A proline in a loop just beyond an exposed strand is the landmark of this site on allene oxide cyclase from an unclassified Ruegeria. The sequence used may be just one domain of the enzyme.

Target sequence: MHRGRRFALTFSAALALASTGYAEEALIGCGTTDLLHSNTSIKFVGANPLQAEVGDRRILHWYLEDLTGLYVGSFDVVTTVMGGTSDMGHYVRVDGSFTLPNGNIFVATTTTLNDATDTMSSGNAQEVIDWAVIGGTGDFSEASGVVSIVVPEKGVNHLENRPITLSITC

Starting minibinder, 66 residues: MAKVYEFKADPDAAPEDDPKDPEELIEKVKGLIEELEENSDEDDPRFTIPLSRRNLRELIDILENR

Predicted starting complex, target first:
Amino acid sequence: MHRGRRFALTFSAALALASTGYAEEALIGCGTTDLLHSNTSIKFVGANPLQAEVGDRRILHWYLEDLTGLYVGSFDVVTTVMGGTSDMGHYVRVDGSFTLPNGNIFVATTTTLNDATDTMSSGNAQEVIDWAVIGGTGDFSEASGVVSIVVPEKGVNHLENRPITLSITC
Amino acid sequence: MAKVYEFKADPDAAPEDDPKDPEELIEKVKGLIEELEENSDEDDPRFTIPLSRRNLRELIDILENR
């Protein structure tokens, strides 16, 4: 007895989100949450924004949205050049604060910062930068874990909104 | 006196000839900074450089991510 099998490959993902609109803020909690981020500005404190020197700072403000585009909160970042040289690469301390309706999450990492003028020498692969959760307030007062931020491949897809994953243990 | 350079999205920026590669973007930014500093008051250490959303995103990537 031969029995034919047919797979319907049409997937109707009816996104019920249209019923909610944008009048409601999205909340996040502990666990794993995927968000999108965008930047509206960068401030550079120092003598030359295109040439890093020890003691220079960069300050970013990020808008955070859930995967449906609903506003979640903001993420503020300070990068401080701690040492290194242009030919060996600068190392930086990066401190960040998530400002959310239900509390704050504080994160930090250390990474390498290349001179802006060395734009053609580095790899073409997308990277993921991990940040340690070092504290929180409100719903996140006992938080620990990791925040992972995607660094896009150089020269490819300079999209406004990029992935950020929070993996928070409370 | 520490200088503060703010690069901001300007929704009215005309993006028609946005540079296609990082080196051209850096040269554009150098020129904008020079023009702004040349025309600014020496006692005001704050500079605001408006860019298209695309150019701003690319500049942030260069300055923060390699």
């Amino acid at each position: 007895m031969h029995r034919g099998r047919r797979f319907a490959l049409t997937f109707s993902a009816a996104l019920a989100l249209a019923s909610t609109g944008y009048a409601e803020e999205a909340l996040i909690g502990c666990g794993t949450t995927d968000l999108l981020h965008s930047n509206t500005s960068i401030k550079f404190v120092g003598a030359n924004p295109l040439q890093a020197e020890v003691g220079d700072r960069r300050i970013l403000h990020w808008y955070l949205e859930d995967l449906t585009g609903l506003y979640v909160g903001s993420f503020d970042v300070v990068t401080t050049v701690m040492g290194g040289t242009s030919d060996m690469g600068h190392y930086v301390r990066v401190d960040g604060s998530f400002t959310l309706p239900n509390g704050n999450i504080f994160v930090a990492t250390t990474t390498t910062l290349n001179d802006a003028t060395d734009t053609m020498s580095s790899g073409n692969a997308q990277e993921v930068i991990d940040w340690a959760v070092i504290g929180g307030t409100g719903d996140f007062s006992e938080a620990s874990g990791v925040v992972s931020i995607v660094v896009p491949e150089k020269g490819v897809n300079h999209l406004e909104n990029r992935p950020i994953t929070l993996s928070i243990t409370c | 006196m520490a200088k503060v350079y703010e690069f901001k999205a300007d929704p009215d920026a005309a993006p028609e000839d946005d540079p296609k590669d990082p080196e051209e973007l850096i040269e554009k930014v150098k020129g904008l900074i020079e023009e702004l500093e040349e025309n600014s008051d020496e006692d005001d250490p704050r500079f605001t450089i408006p860019l298209s959303r695309r150019n701003l995103r690319e500049l942030i990537d260069i300055l923060e991510n390699r």

All structures and binding outcomes here were computed, and none was measured.

That proline is target P49. At the start, the binder's strand paired with target T40, I42 and F44 through backbone hydrogen bonds, and binder Y5, F7 and I33 gathered around P49. The binder's first helix lay against target L50, while its second made salt bridges from R53 to target E160 and from D61 to target R162. A script chose the substitutions, all in the binder, and each candidate was built on and compared with the running best.

The first candidate, E23V/K30I/I33Y, probably left the binder holding the target much less tightly, according to the prediction. In the first helix, V23 lost the glutamate's faint contact with target T119, and I30 stayed against target L50. Y33 kept target P49 and added a hydrogen bond to the A47 backbone, but binder I26 came off L50. The bulky tyrosine may have disturbed the helix's seating, though it was not tested alone.

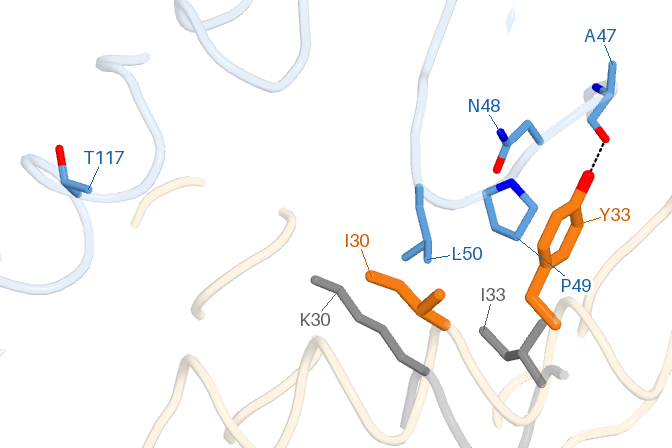
I33Y and K30I near target A47, P49 and L50, with old side chains in gray, new ones in orange and target residues in blue. These views use one predicted model apiece and draw its polar contacts as dashes; only those that persist from model to model count as bonds in the text.

The predicted verdict on F7Y/E23K was greatly reduced binding. No reliable placement emerged, so the new contacts are unknown. Binder F7 had rested on target I42 and P49, a nonpolar spot where an added hydroxyl could be costly to bury. It is a likelier suspect than the charge reversal at peripheral position 23.

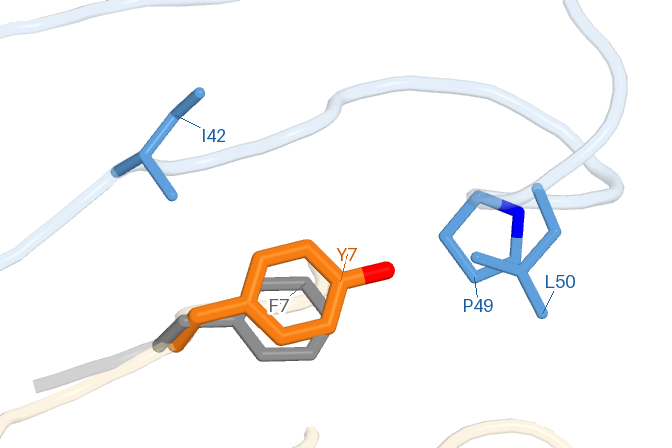
F7Y beside target I42, P49 and L50.

The Y5K/E58A variant's modelled grip was far looser than before. Again the complex was too uncertain to interpret. Binder E58 had no lasting contact with the target, whereas Y5 had covered target F44 and P49 and hydrogen-bonded to the A47 backbone. That points tentatively to the missing ring.

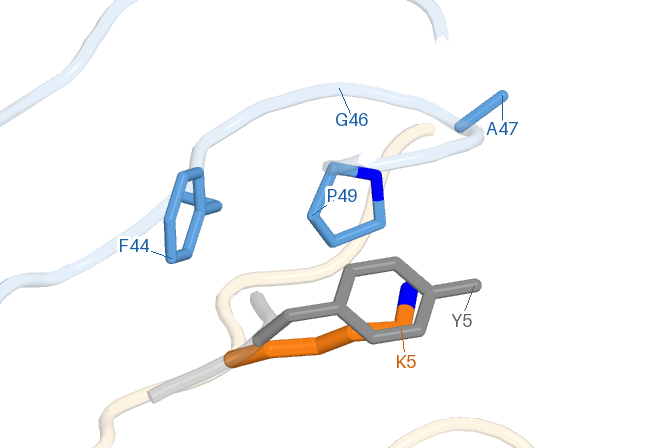
Y5K beside target F44, G46, A47 and P49.

R57A/D61E was predicted to leave the binder binding more tightly, and became the running best. In the second helix, R57 had hydrogen-bonded to target N39 and the E160 backbone, but had also pressed its positive charge close to target R162. A57 simply sat against target L159. E61 gave up the aspartate's salt bridge to R162 and only grazed target K154 and N157. Relief of the repulsion may have outweighed the lost polar bonds, although the substitutions were not separated.

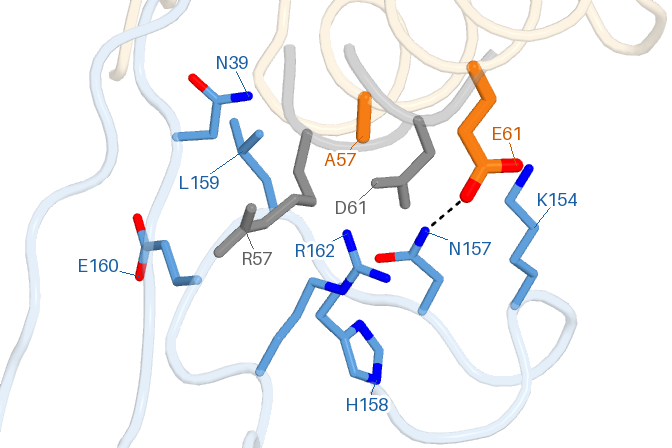
R57A and D61E among target N39, K154, N157, L159, E160 and R162.

For Y5K/K30R, the computed verdict was sharply reduced binding. Binder K5 retained the strand pairing and the contact with target P49, and hydrogen-bonded to the target G46 backbone instead of A47. It no longer covered the target's F44 side chain. R30 touched target L50 just as the lysine had, so the simplest reading is that a flexible, charged chain was a poor stand-in for tyrosine.

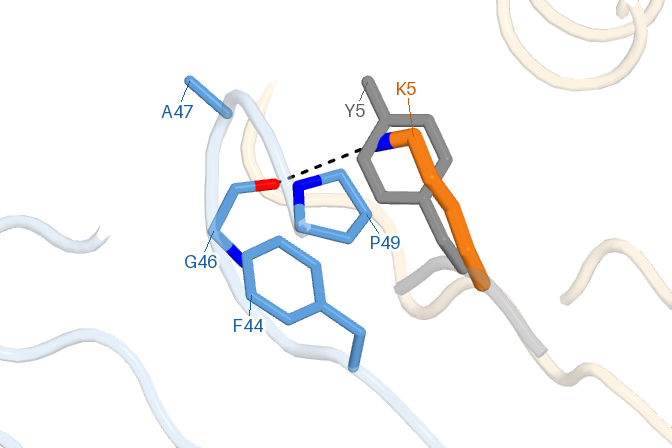
Y5K against target F44, G46, A47 and P49.

The grip of K3L/A57V/R66H was predicted to be much looser. Binder L3 preserved the backbone hydrogen bond to target G46, and V57 still met target L159. At the tail, H66 replaced the arginine's glancing contacts with backbone hydrogen bonds to target H90 and N114. These contacts do not explain the drop, though valine is generally less comfortable in a helix than alanine.

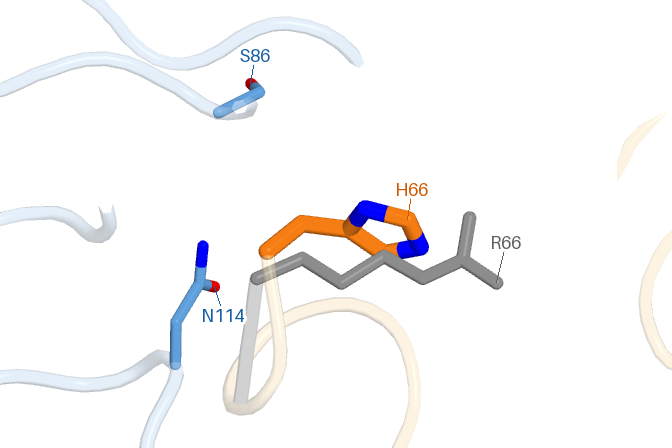
R66H near target S86 and N114.

A9I/L59F/N65R probably tightened binding, going by the prediction, and was carried forward. On the strand, I9 kept its backbone bond and contact with target T40 while extending to L159. In the second helix, F59 reached target L50, which the leucine had not engaged. R65 brushed target N114 and the P152 to K154 loop, where N65 had only skimmed A116. Extra nonpolar burial is a plausible cause, but the credit belongs to the set.

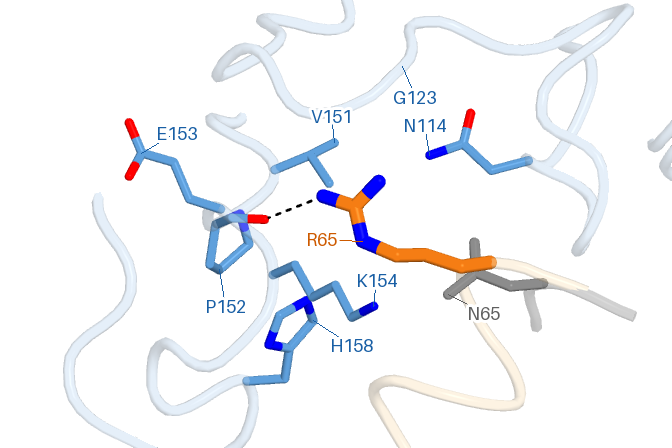
N65R near target N114, V151, P152, E153, K154 and H158.

The predicted verdict on L36A/R66Q was improved binding, making it the running best. Binder position 36, in the first helix, stayed off the target. Q66 lost the arginine's backbone hydrogen bond to target H90 and made only light contacts around N114 and K154. Next door, however, binder R65 now lay against target V151 and hydrogen-bonded to its backbone. The gain may have been indirect, with the end of the helix settling differently.

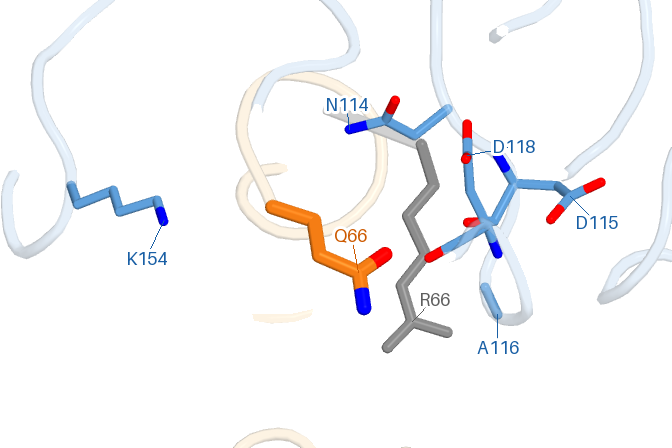
R66Q near target N114, D115, A116, D118 and K154, with the old binder superimposed on the new pose.

The A2V/A57Y/L63N variant's computed grip was looser than before. Binder position 2 still just brushed target V45, while Y57 lost the alanine's close contact with target L159. L63 had rested on target R58 and D115 and paired backbone to backbone with N114. N63 instead met target I42 and hydrogen-bonded to R58 and the P49 backbone. The binder moved, and its I60 left target H158, suggesting that the new polar bonds did not repay the disturbed fit.

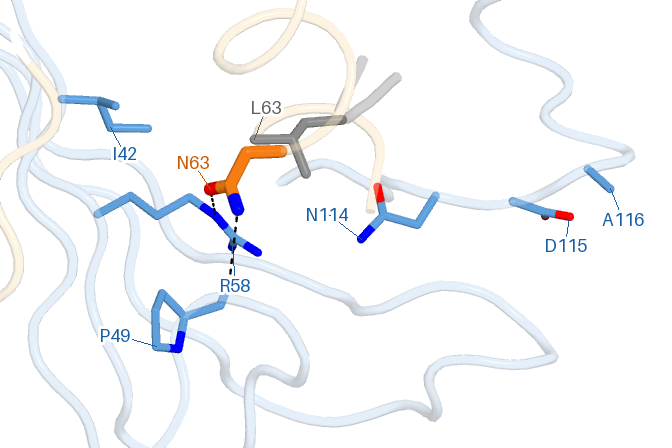
L63N among target I42, P49, R58, N114, D115 and A116.

K3M/E64K/R65M was predicted to leave binding far weaker. In the running best, binder E64 lay against target V151 and H158 and formed a salt bridge with R162, while R65 hydrogen-bonded to target N114 and the V151 and P152 backbone. K64 and M65 kept none of those bonds, and the binder shifted. M3 gained contact with target A47, but reversing a charge beside an arginine and removing the neighboring donor probably mattered more.

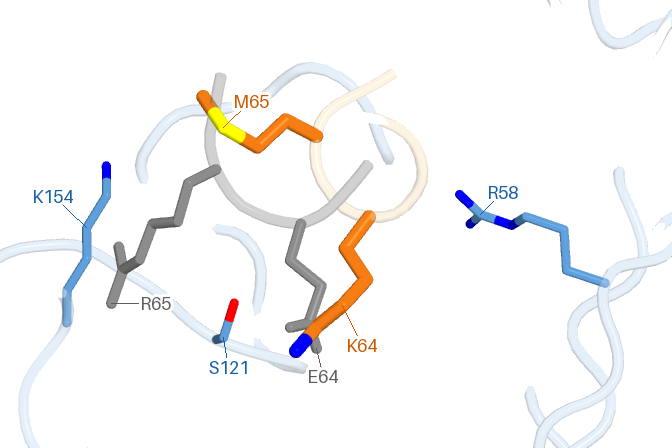
R65M and E64K with target R58, S121 and K154, the old binder overlaid on the new pose.

The modelled verdict on M1G/A2I was essentially unchanged binding, so the running best stood. Binder position 1 had no persistent target contact either way, and I2 grazed target V45 as the alanine had. This tip of the chain appeared to contribute little.

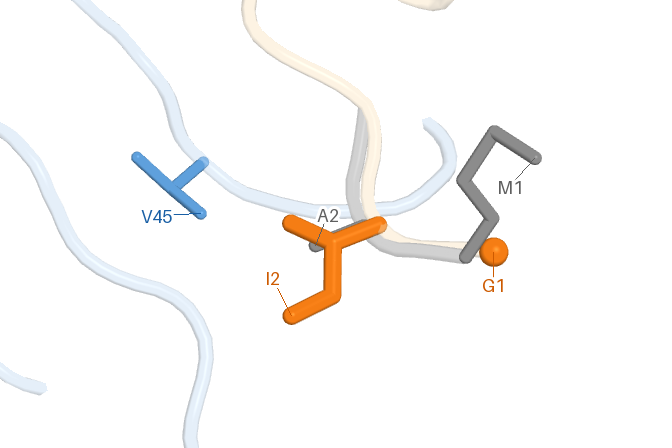
A2I and M1G near target V45.

The predicted grip of L56I/I62Y was much looser than before. Binder L56 had bridged target T40 and L159, but I56 held only L159. Y62 traded slight contact with target N114 and A116 for slight contact with L50. Binder I60 also left target H158, and L63 lost its backbone bond to target N114. Either branching close to the backbone at 56 or the bulk at 62 could have unseated the second helix.

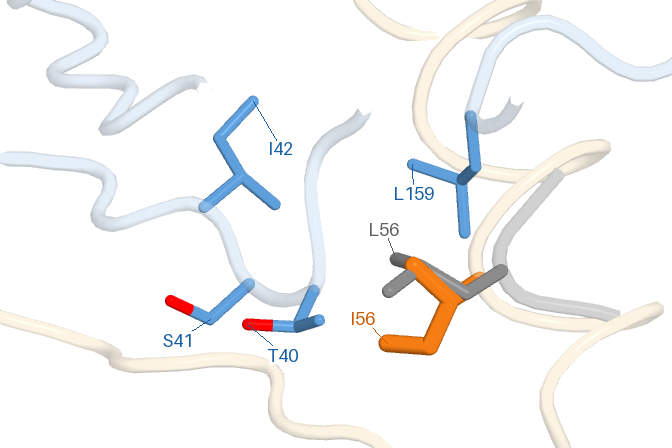
L56I among target T40, S41, I42 and L159.

K3I/Q66Y probably left binding about as tight, by the prediction, and was not kept. Binder I3 retained the backbone bond to target G46 and touched A47. Y66 lay against target M120 and K154 and made a backbone hydrogen bond to N114. Contact with target F44 passed from binder Y5 to F7 and F59. The added contacts at the chain ends brought no evident net benefit.

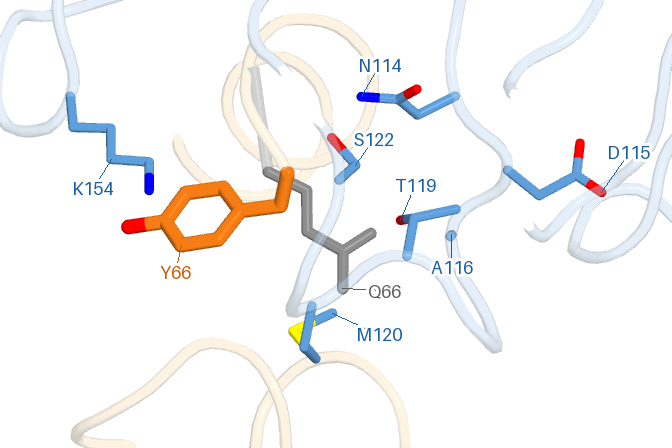
Q66Y near target N114, A116, M120 and K154.

The computed verdict on Y5E/E64P was heavily reduced binding. Binder E5 kept the strand pairing and target P49, but lost the F44 side chain and the bond to A47. P64 abandoned target R162, V151 and H158 for R58, L113 and N114, and the binder changed position. Both are plausible causes, since one put charge on a nonpolar patch and the other replaced a salt bridge with a helix-breaking residue.

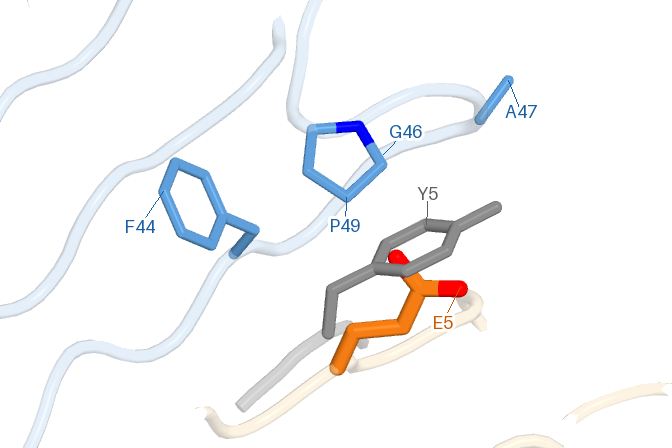
Y5E beside target F44, G46, A47 and P49.

The F7A/K8F variant's grip was modelled as far looser. Binder A7 still paired with the backbone of target I42, but was too short to cover that side chain or P49. F8 only skimmed target T40 and S41, whereas the lysine had lain against S41. The binder slid, and its I60 lost target H158. Strand pairing apparently needed side-chain packing to support it.

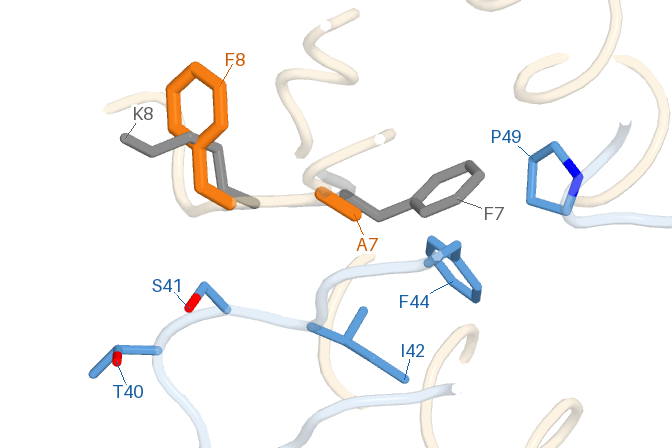
F7A and K8F along target T40, S41, I42, F44 and P49.

K3I/R65K was predicted to leave the binder holding on about as tightly, and the running best stayed. Binder I3 again kept the bond to target G46. K65 exchanged the arginine's network for a hydrogen bond to the target N124 backbone, and binder Q66 settled against target N114. The arginine's particular contacts therefore seemed replaceable, at least by another long, positive donor.

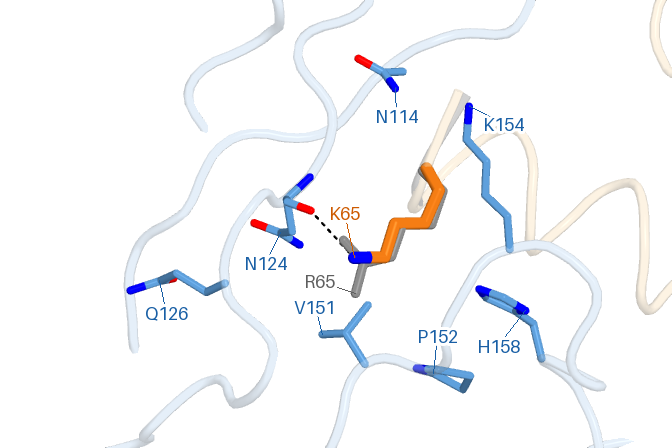
R65K among target N114, N124, V151, P152 and K154.

For P45D/E61D/R65N, the predicted verdict was reduced binding. Binder position 45, in a loop, remained away from the target. By this stage E61 lay against target K154 and H158 and hydrogen-bonded to the G155 backbone, but D61 scarcely reached K154. N65 lost the arginine's bonds, and binder I60 and E64 both left target H158. The shorter side chains probably could not span the gap to this loop.

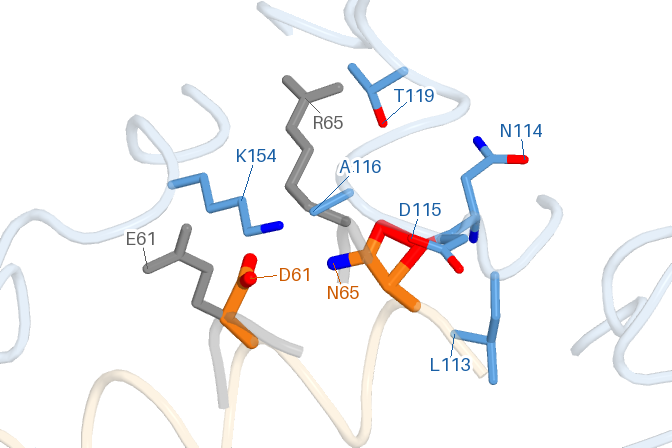
R65N and E61D near target L113, N114, A116 and K154, with the old binder aligned to the new pose.

The expected grip of K3M/R53Y/E64Q was much looser than before. Binder M3 again touched target A47. Y53 swapped the salt bridge with target E160 for contact with L159 and a hydrogen bond to its backbone. Q64, similar in size to glutamate but neutral, lost target R162, V151 and H158. Charge pairing likely mattered, though the cost cannot be divided between positions 53 and 64.

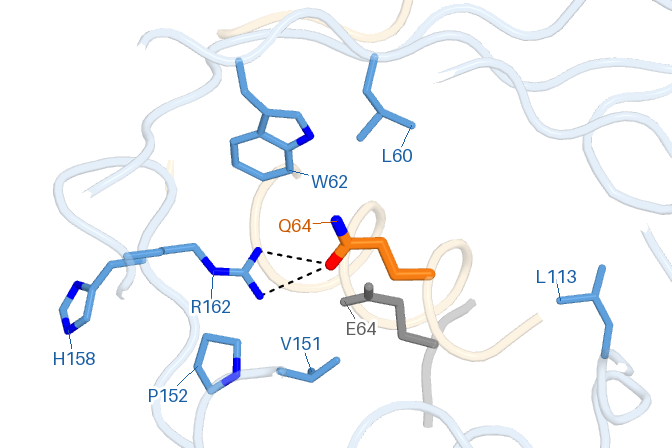
E64Q near target L60, V151, H158 and R162.

I33F/E64D probably weakened binding greatly, according to the prediction. Binder F33 touched target P49 and L50 as the isoleucine had. D64 kept the negative charge but paired with target R58 instead of R162, leaving V151 and H158. Its neighbors L63 and R65 lost their hydrogen bonds to the target N114 and V151 backbones, respectively. Reach may matter as well as charge at 64, although crowding by F33 cannot be excluded.

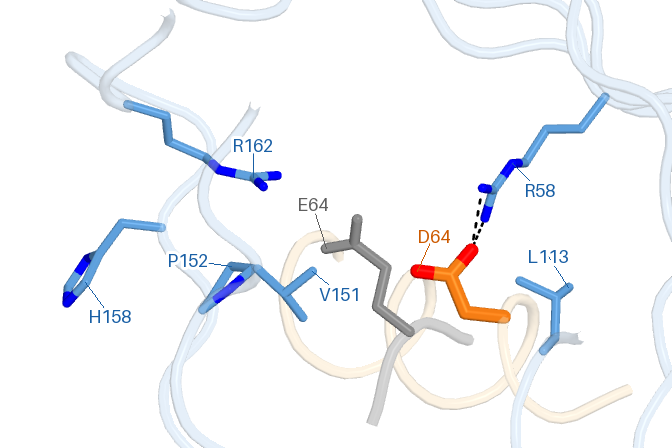
E64D among target R58, V151, H158 and R162.

The overall best was the candidate that added L36A/R66Q to R57A/D61E and A9I/L59F/N65R. It was predicted to bind far better than the starting design, with a confidently modelled interface.

Final sequence: MAKVYEFKIDPDAAPEDDPKDPEELIEKVKGLIEEAEENSDEDDPRFTIPLSRRNLAEFIEILERQ

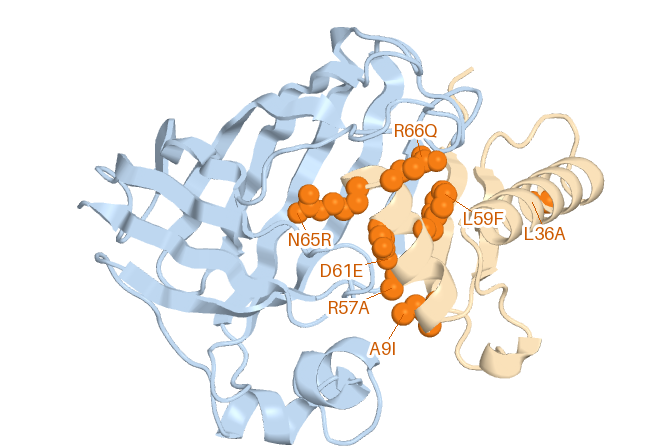
The whole final complex, with the target in pale blue, the binder in pale orange and side chains that differ from the start as orange spheres.

Since substitutions came in groups, the preferences at single positions are inferences. The predictions favor a binder strand paired with target T40 to F44, with aromatic Y5 and F7 covering target F44, I42 and P49. They favor nonpolar support from binder I9 at target T40, I33 at P49 and L50, and F59 at L50.

Along the second helix, they favor leucine at 56 and a small residue at 57 against target L159, I60 against target H158, and L63 beside target R58 and D115. The preferred charges are R53 facing target E160, a full-length glutamate at 61 reaching target K154 and G155, another at 64 facing target R162, and arginine or lysine at 65. Binder positions 1 to 3 look tolerant.

The predictions argue against charge at binder position 5, shrinking or adding a hydroxyl at 7, aromatic bulk at 33, positive charge near target R162, and shortening or neutralizing E64. New hydrogen bonds did not rescue candidates that gave up this packing and charge pairing.